# Fitting a minibinder to a carboxymuconolactone decarboxylase family protein

How do you hold on to a surface that is charged in one place and greasy in the next? That was the problem posed by this carboxymuconolactone decarboxylase family protein from Pseudomonadota. The site mixed a helical stretch rich in arginine with nonpolar side chains and loops of exposed backbone.

The target sequence was: MQPRLNHRIAAPAAFRGLDETRRYLDACGLDRKLRLLLEIRVSQINGCAYCVDKHVSEARAAGEAQQRLDCLCVWRETSLFDARERAALAWAEALTLLAQSHAPDDVYGEVRAQFDDKALADLTLAIALINAFNRFGVGFRLAPAQHA

We began with this 72-residue minibinder: QDFMAELRELLDGFGATDDVSYANNRINDILEAANDFAVDTGLITEAEEEELYKAAAYVLSEAIARVERGKQ

Modelled complex:
């Protein structure tokens, strides 16, 4: 598969802002393993293979269990994810499929029970950011590296 | 400046690749890492970062052209 456009070459200043947001999230106190789960799940929904490959690799390097990664796409059908993780995953799915879900009250209530004001704002920013990167990955046909 | 030399060396290595998708992805990673280093350290000028972007554009363009010539 051939890439369409290299977005960082074409508009370098545009991605400095997104990278600054990523650096904020790296340091904001949101649990890194949780953020990686969300990044993978959102990328699965949006079909961004480049992003799935990247964040699965990062999650494995961070010590994430293989079974949890394998079952993440069907997390509702498992007991592998705790209440806080399940609330965050549901919120991430609702905000990724936003045109259909409209972020319903029951999903908001569950995530609100697990995350205080700042944590929920940071969580939501992380969800928005991976969605933004997914648009570039899918729209411009970034493929995962094939390692010989 | 050792970090920038390492990034430039990695970048220049992609000029010989037939895998344009791989080169494209690694170039994006290199440009992101350069900006992180510039912000974290203050050791990279805006002009130096701009030169890295120009080198990246050249390397990717050459990789695409090489693959297209091989198809002819």
């Amino acid at each position: 598969m051939q890439p369409r456009l290299n977005h960082r070459i074409a508009a370098p200043a545009a991605f400095r802002g997104l990278d600054e947001t990523r650096r904020y999230l790296d340091a904001c106190g949101l649990d890194r393993k949780l953020r990686l789960l969300l990044e993978i799940r959102v990328s699965q929904i949006n079909g961004c293979a480049y992003c799935v490959d990247k964040h699965v690799s990062e999650a494995r390097a961070a010590g994430e269990a293989q079974q949890r990664l394998d079952c993440l796409c069907v997390w509702r059908e498992t007991s592998l994810f705790d209440a806080r993780e399940r609330a965050a995953l549901a919120w991430a799915e609702a905000l990724t499929l936003l045109a259909q879900s409209h972020a319903p009250d029951d999903v908001y209530g569950e995530v609100r029970a697990q995350f205080d004001d700042k944590a929920l704002a940071d969580l939501t920013l992380a969800i928005a950011l991976i969605n933004a990167f997914n648009r570039f990955g899918v729209g411009f046909r970034l493929a995962p590296a094939q390692h010989a | 400046q050792d970090f920038m030399a390492e990034l430039r060396e990695l970048l220049d290595g992609f000029g010989a690749t037939d895998d344009v998708s791989y080169a494209n992805n690694r170039i994006n990673d290199i440009l992101e890492a350069a900006n992180d280093f510039a912000v974290d350290t203050g050791l990279i000028t805006e002009a130096e970062e701009e030169e890295l972007y120009k080198a990246a554009a050249y390397v990717l363009s050459e990789a695409i052209a090489r693959v297209e010539r091989g198809k002819q």

Every structure here was predicted, and every verdict on binding came from scoring those models, with nothing measured. A script chose the replacements, and each candidate was compared with the working design, the best one up to that point.

## The second helix and the loop before it

We started with Ser21Leu/Asn24Trp/Ile27Gln, and the result was a large predicted loss. In the binder's second helix, Ser21 had hydrogen-bonded to the backbone of target Met1, Asn24 to target Asn6, and Ile27 had rested against target Ile9. The candidate could not be placed reliably. Swapping polar and greasy character at all three sites may have spoiled the match, but no single culprit emerged.

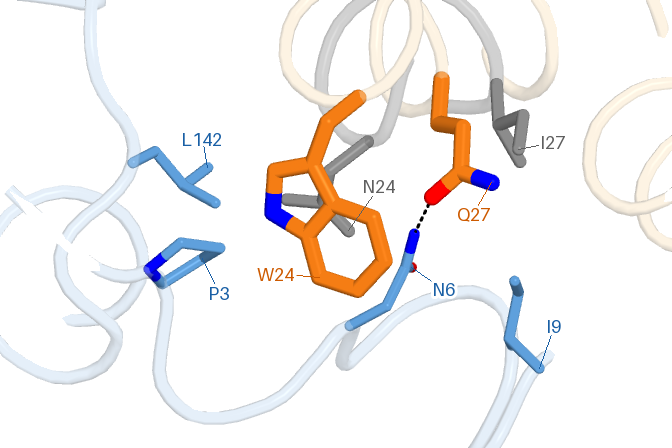
Asn24Trp and Ile27Gln near target Pro3, Asn6, Ile9 and Leu142, with old side chains gray, new ones orange and target residues blue. Dashes in these pictures mark polar contacts in a single prediction; only those that persist from model to model count as bonds in the text.

Asp36Asn was inferior by the score. Binder Asp36 had formed salt bridges with target Arg22 and Arg23, and with asparagine the pose became uncertain. The amide has nearly the same shape as the acid, so the missing charge was the likely cause.

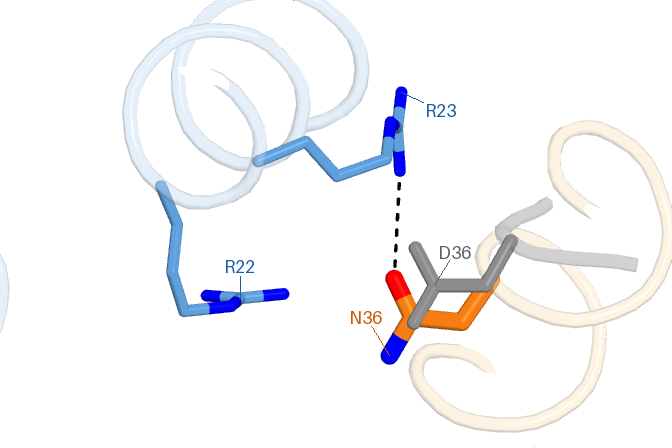
Asp36Asn beside target Arg22 and Arg23.

With Asn25His/Glu32Lys/Val39Leu, the score was essentially unchanged. Binder Glu32 had paired with target Arg8, Arg22 and Lys54, though it sat near the like-charged Asp19. Lysine still lay against both arginines but put positive charge near Arg22 and Lys54. Meanwhile, binder His25 kept the contacts with target Tyr50 and the Ala143 backbone, adding Pro144 and Ala145, while binder Leu39 reached beyond target Arg23 to Asp19 and Glu20. Perhaps that extra packing offset the reversed charge. The starting design stayed.

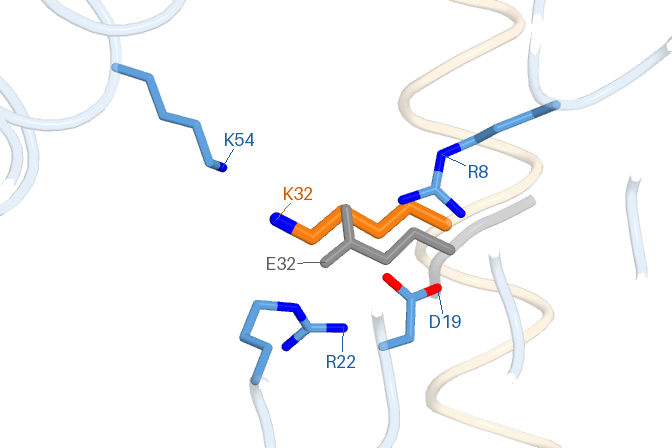
Glu32Lys among target Arg8, Asp19, Arg22 and Lys54.

Gly15Lys brought a large predicted gain and became part of the working design. Neither residue, in this binder loop, made lasting contact with the target. Elsewhere, binder Asn35 switched its hydrogen bond from target Arg23 to Asp19. Replacing glycine can restrict a loop's flexibility, which may have helped to position the helix, but the contacts offered no clear explanation.

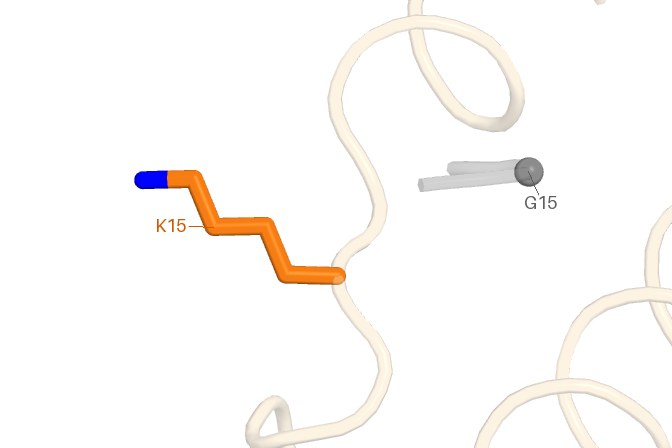
Gly15Lys, with the old binder laid onto the new pose and no target residue near enough to draw.

## The arginine patch and the target's amino terminus

Val39Tyr made the binder much less likely to bind, by the model. Both side chains lay against target Arg23, near one end of the binder's second helix. Farther off, binder Leu60 lost touch with target Ile9, while binder Val20 met target Gln2. That suggested a shift in seating, although the local contacts did not account for so large a drop.

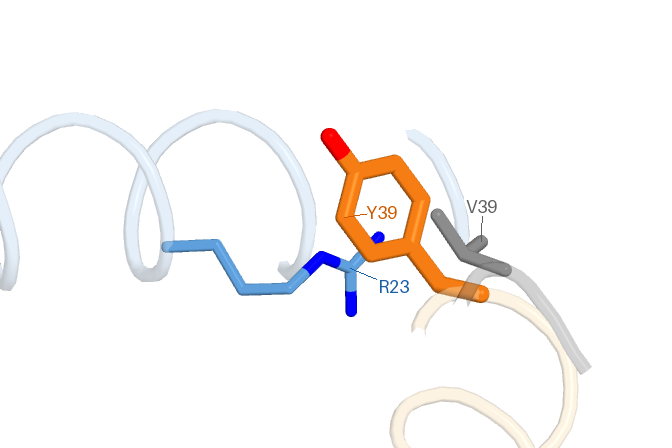
Val39Tyr next to target Arg23.

Near the other end of that helix, Ser21Phe gave a predicted loss. The ring touched target Met1, Gln2, Pro3 and Ala143, but gave up serine's hydrogen bond to the Met1 backbone. Broader contact apparently did not make up for losing a small polar group.

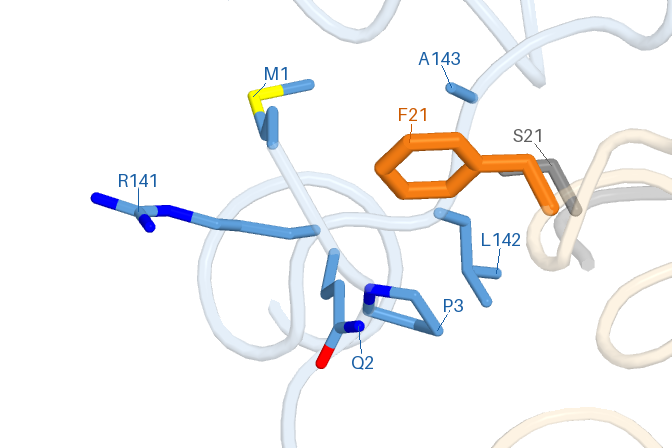
Ser21Phe near target Met1, Gln2, Pro3, Arg141, Leu142 and Ala143.

Glu32Asp proved far inferior by the score. In the working design, binder Glu32 lay along target Arg8 and Arg22 and formed a salt bridge with Arg22. Aspartate, one carbon shorter, paired with Arg8 instead, lost the packing and remained near target Asp19. Binder Leu31 also came away from Arg8, and binder Asn35 returned to target Arg23. The charge was the same, so reach probably mattered.

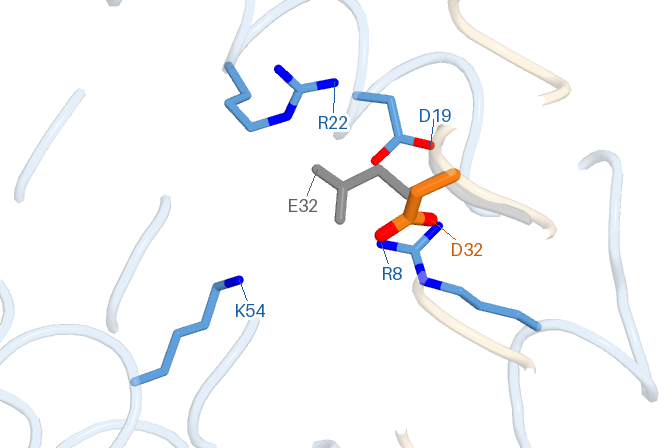
Glu32Asp with target Arg8, Asp19, Arg22 and Lys54.

For Glu32Gly, the model made binding less likely. Glycine only grazed target Arg8 and Asp19, leaving behind the packing and the salt bridge, and it is also a poor helix former. Yet it cost less than aspartate, perhaps because a misplaced charge is more disruptive than none.

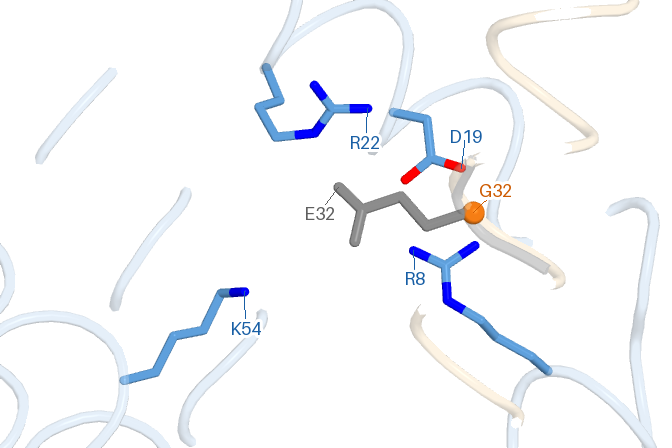
Glu32Gly near target Arg8, Asp19, Arg22 and Lys54.

Ser21Leu, this time alone, produced a predicted loss. Leucine traded the backbone hydrogen bond for contact with target Met1 and Pro3. The binder gained hydrogen bonds from Asp29 to target Tyr50 and from Glu68 to target Gln2, while its Leu60 left target Asn6. As with phenylalanine, a larger, greasy group seemed to suit this spot poorly.

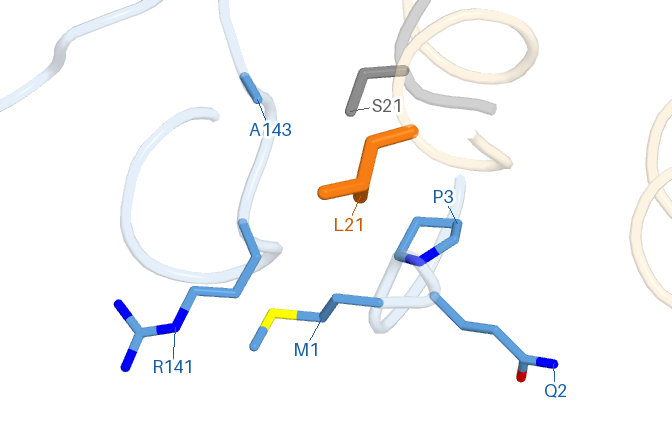
Ser21Leu near target Met1, Gln2, Pro3, Arg141 and Ala143.

Leu31Ile came out about level by the score and was not kept. Either isomer rested against target Arg8, whose carbon chain offers a nonpolar surface. Binder Asn35 moved back from target Asp19 to Arg23 at no evident cost, so its choice of partner was unlikely to explain the effect of Gly15Lys.

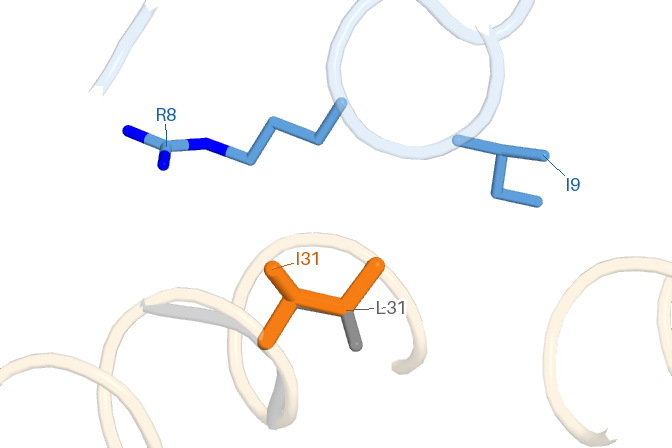
Leu31Ile beside target Arg8 and Ile9.

## Along the length of the second helix

Asn25Leu/Asp36Ala/Asp40Asn led to a large predicted loss, and no dependable pose was found. Binder Asn25 had touched target Tyr50 and hydrogen-bonded to the Ala143 backbone, a bond that leucine's side chain cannot make. Binder Asp36 had paired with target Arg22 and Arg23, and binder Asp40 with Arg23. Neutralizing both acids plausibly contributed, given what Asp36Asn had done alone.

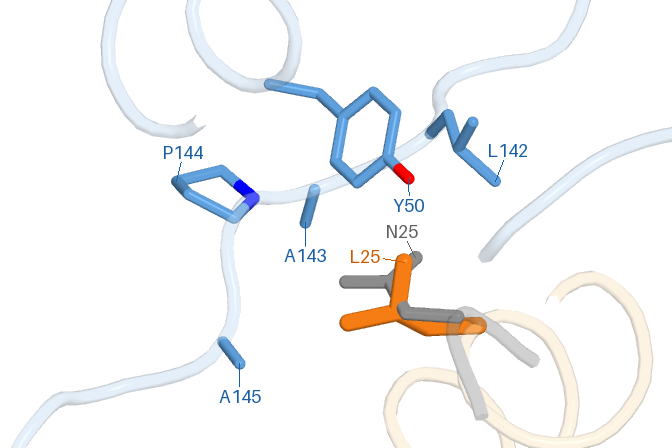
Asn25Leu near target Tyr50, Leu142, Ala143, Pro144 and Ala145.

The candidate Val20Lys/Ile27Val/Glu32Gln was much less likely to bind, by the model. It put a charge where binder Val20 had brushed target Gln2 and Pro3, shortened the side chain on target Ile9, and neutralized the acid paired with target Arg22. The model could not settle on a placement, and these effects could not be separated.

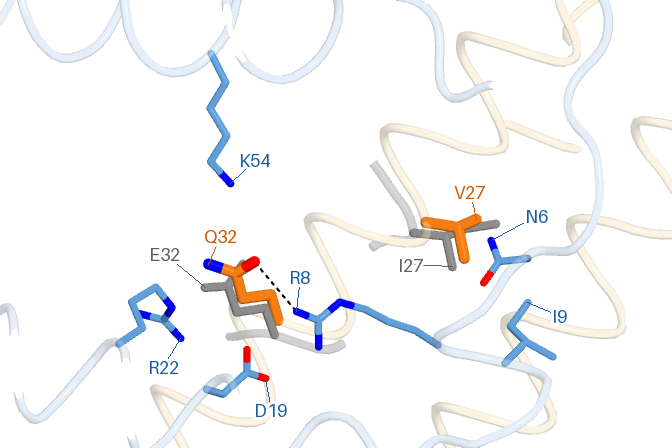
Glu32Gln and Ile27Val with target Asn6, Arg8, Ile9, Asp19, Arg22 and Lys54.

Val20Ile/Phe37Tyr/Val39Tyr was superior by the score, and all three replacements joined Lys15 in the working design. Where valine had only brushed the target, binder Ile20 sat against target Pro3, a natural partner for an aliphatic group. Binder position 37 had no persistent target contact before or after, and position 39 stayed on target Arg23. Notice that Val39Tyr alone had been a large predicted loss. Its effect evidently depended on its company, and although the Pro3 contact was suggestive, no replacement could be credited individually.

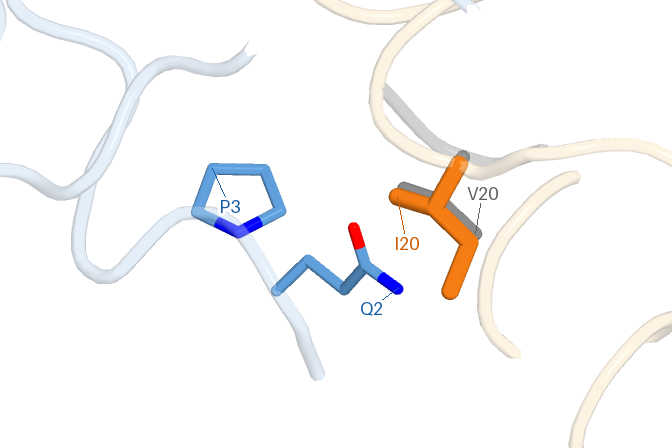
Val20Ile beside target Gln2 and Pro3.

## The second and third helices together

Ser21Glu/Asp36Glu/Glu68Leu scored far below the new working design, with no trustworthy pose. Binder Ser21 by then only skimmed target Gln2 and Ala143, and Glu68, in the third helix, had no regular target partner. Glutamate at binder position 36 kept the charge that had engaged target Arg22 and Arg23, but lengthened its reach. Altered geometry there, or bulk and charge at position 21, might have been responsible.

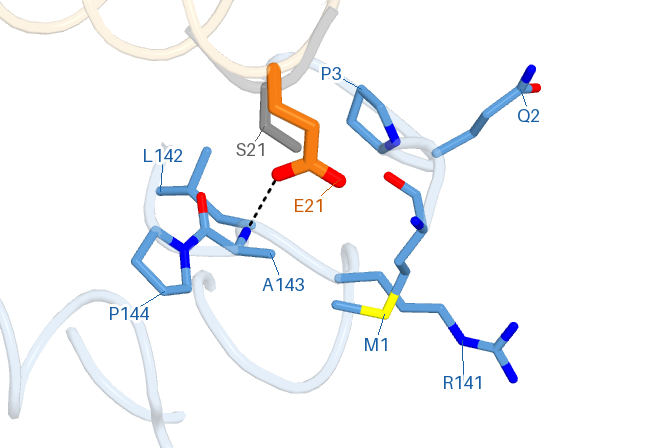
Ser21Glu near target Met1, Gln2, Pro3, Arg141, Leu142, Ala143 and Pro144.

From Asn35Tyr/Glu49Leu/Leu60Met came a large predicted loss. Binder Tyr35 leaned on target Asp19 without asparagine's hydrogen bond. In the third helix, Leu49 gave up the salt bridge to target Arg16, and Met60 kept target Ile9 but lost Asn6. Binder Ile27 also left Ile9. New contacts elsewhere, including a salt bridge from binder Asp40 to target Arg23, apparently did not compensate.

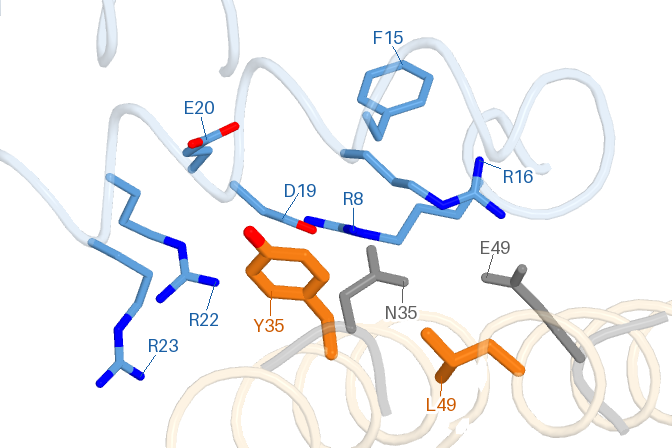
Asn35Tyr and Glu49Leu with target Arg8, Phe15, Arg16, Asp19, Glu20, Arg22 and Arg23.

Ile20Phe/Asn35Asp/Ala56Trp was far inferior by the score, and its placement was unresolved. Binder Ile20 had rested on target Pro3 and binder Ala56 on target Ile9, so large rings may have crowded those spots. Binder Asn35 had hydrogen-bonded to target Asp19, which an aspartate would tend to repel. Any of these could have contributed.

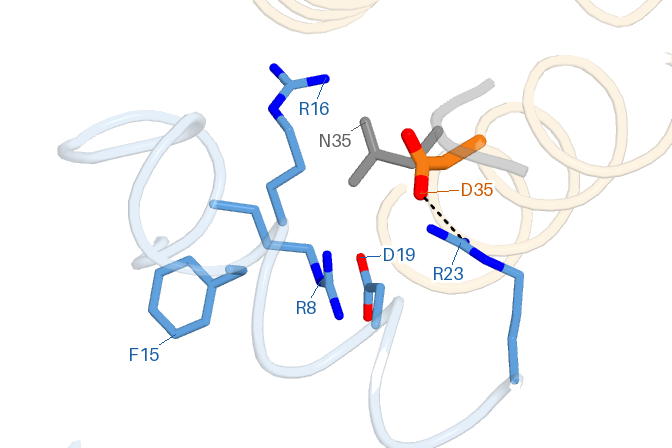
Asn35Asp among target Arg8, Phe15, Arg16, Asp19 and Arg23.

## What this surface asked for

The best design carried Gly15Lys/Val20Ile/Phe37Tyr/Val39Tyr. It had a confidently predicted interface and was much more likely to bind, by the model, than the starting design.

Its sequence was: QDFMAELRELLDGFKATDDISYANNRINDILEAANDYAYDTGLITEAEEEELYKAAAYVLSEAIARVERGKQ

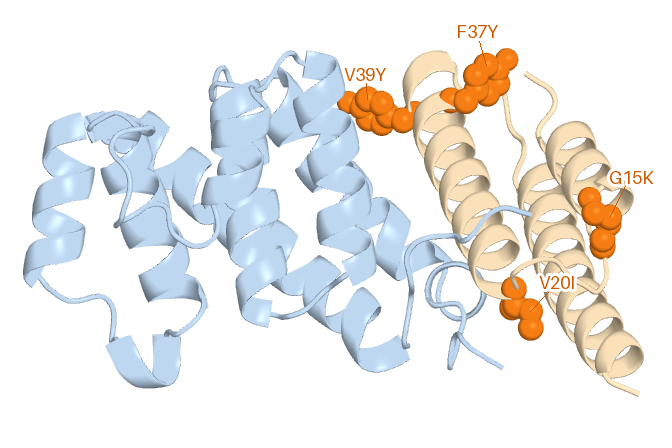
The whole final complex, with the target pale blue, the binder pale orange and side chains that differ from the start as orange spheres.

The predictions favored acids facing the target's arginines: binder Asp36 at Arg22 and Arg23, Glu32 at Arg22 and, on weaker evidence, Glu49 at Arg16. At binder position 32, length seemed important, since long lysine was tolerated in one combination while aspartate and glycine were not.

The favored models also kept binder amides at positions 24 and 28 for target Asn6, at 25 for the Ala143 backbone and at 35 for Asp19. Nonpolar packing came from binder Ile27, Ala56 and Leu60 around target Ile9, Ile20 on Pro3, Tyr53 on Pro12, Tyr22 on Ala145, and leucine or isoleucine at 31 on Arg8. Most of these were never varied alone. Away from the interface, the predictions strongly preferred lysine to glycine at binder position 15.

The changes to avoid, by the model, were neutralizing binder Asp36, shortening Glu32, putting a large greasy group in place of Ser21, and introducing Tyr39 without the replacements that accompanied it.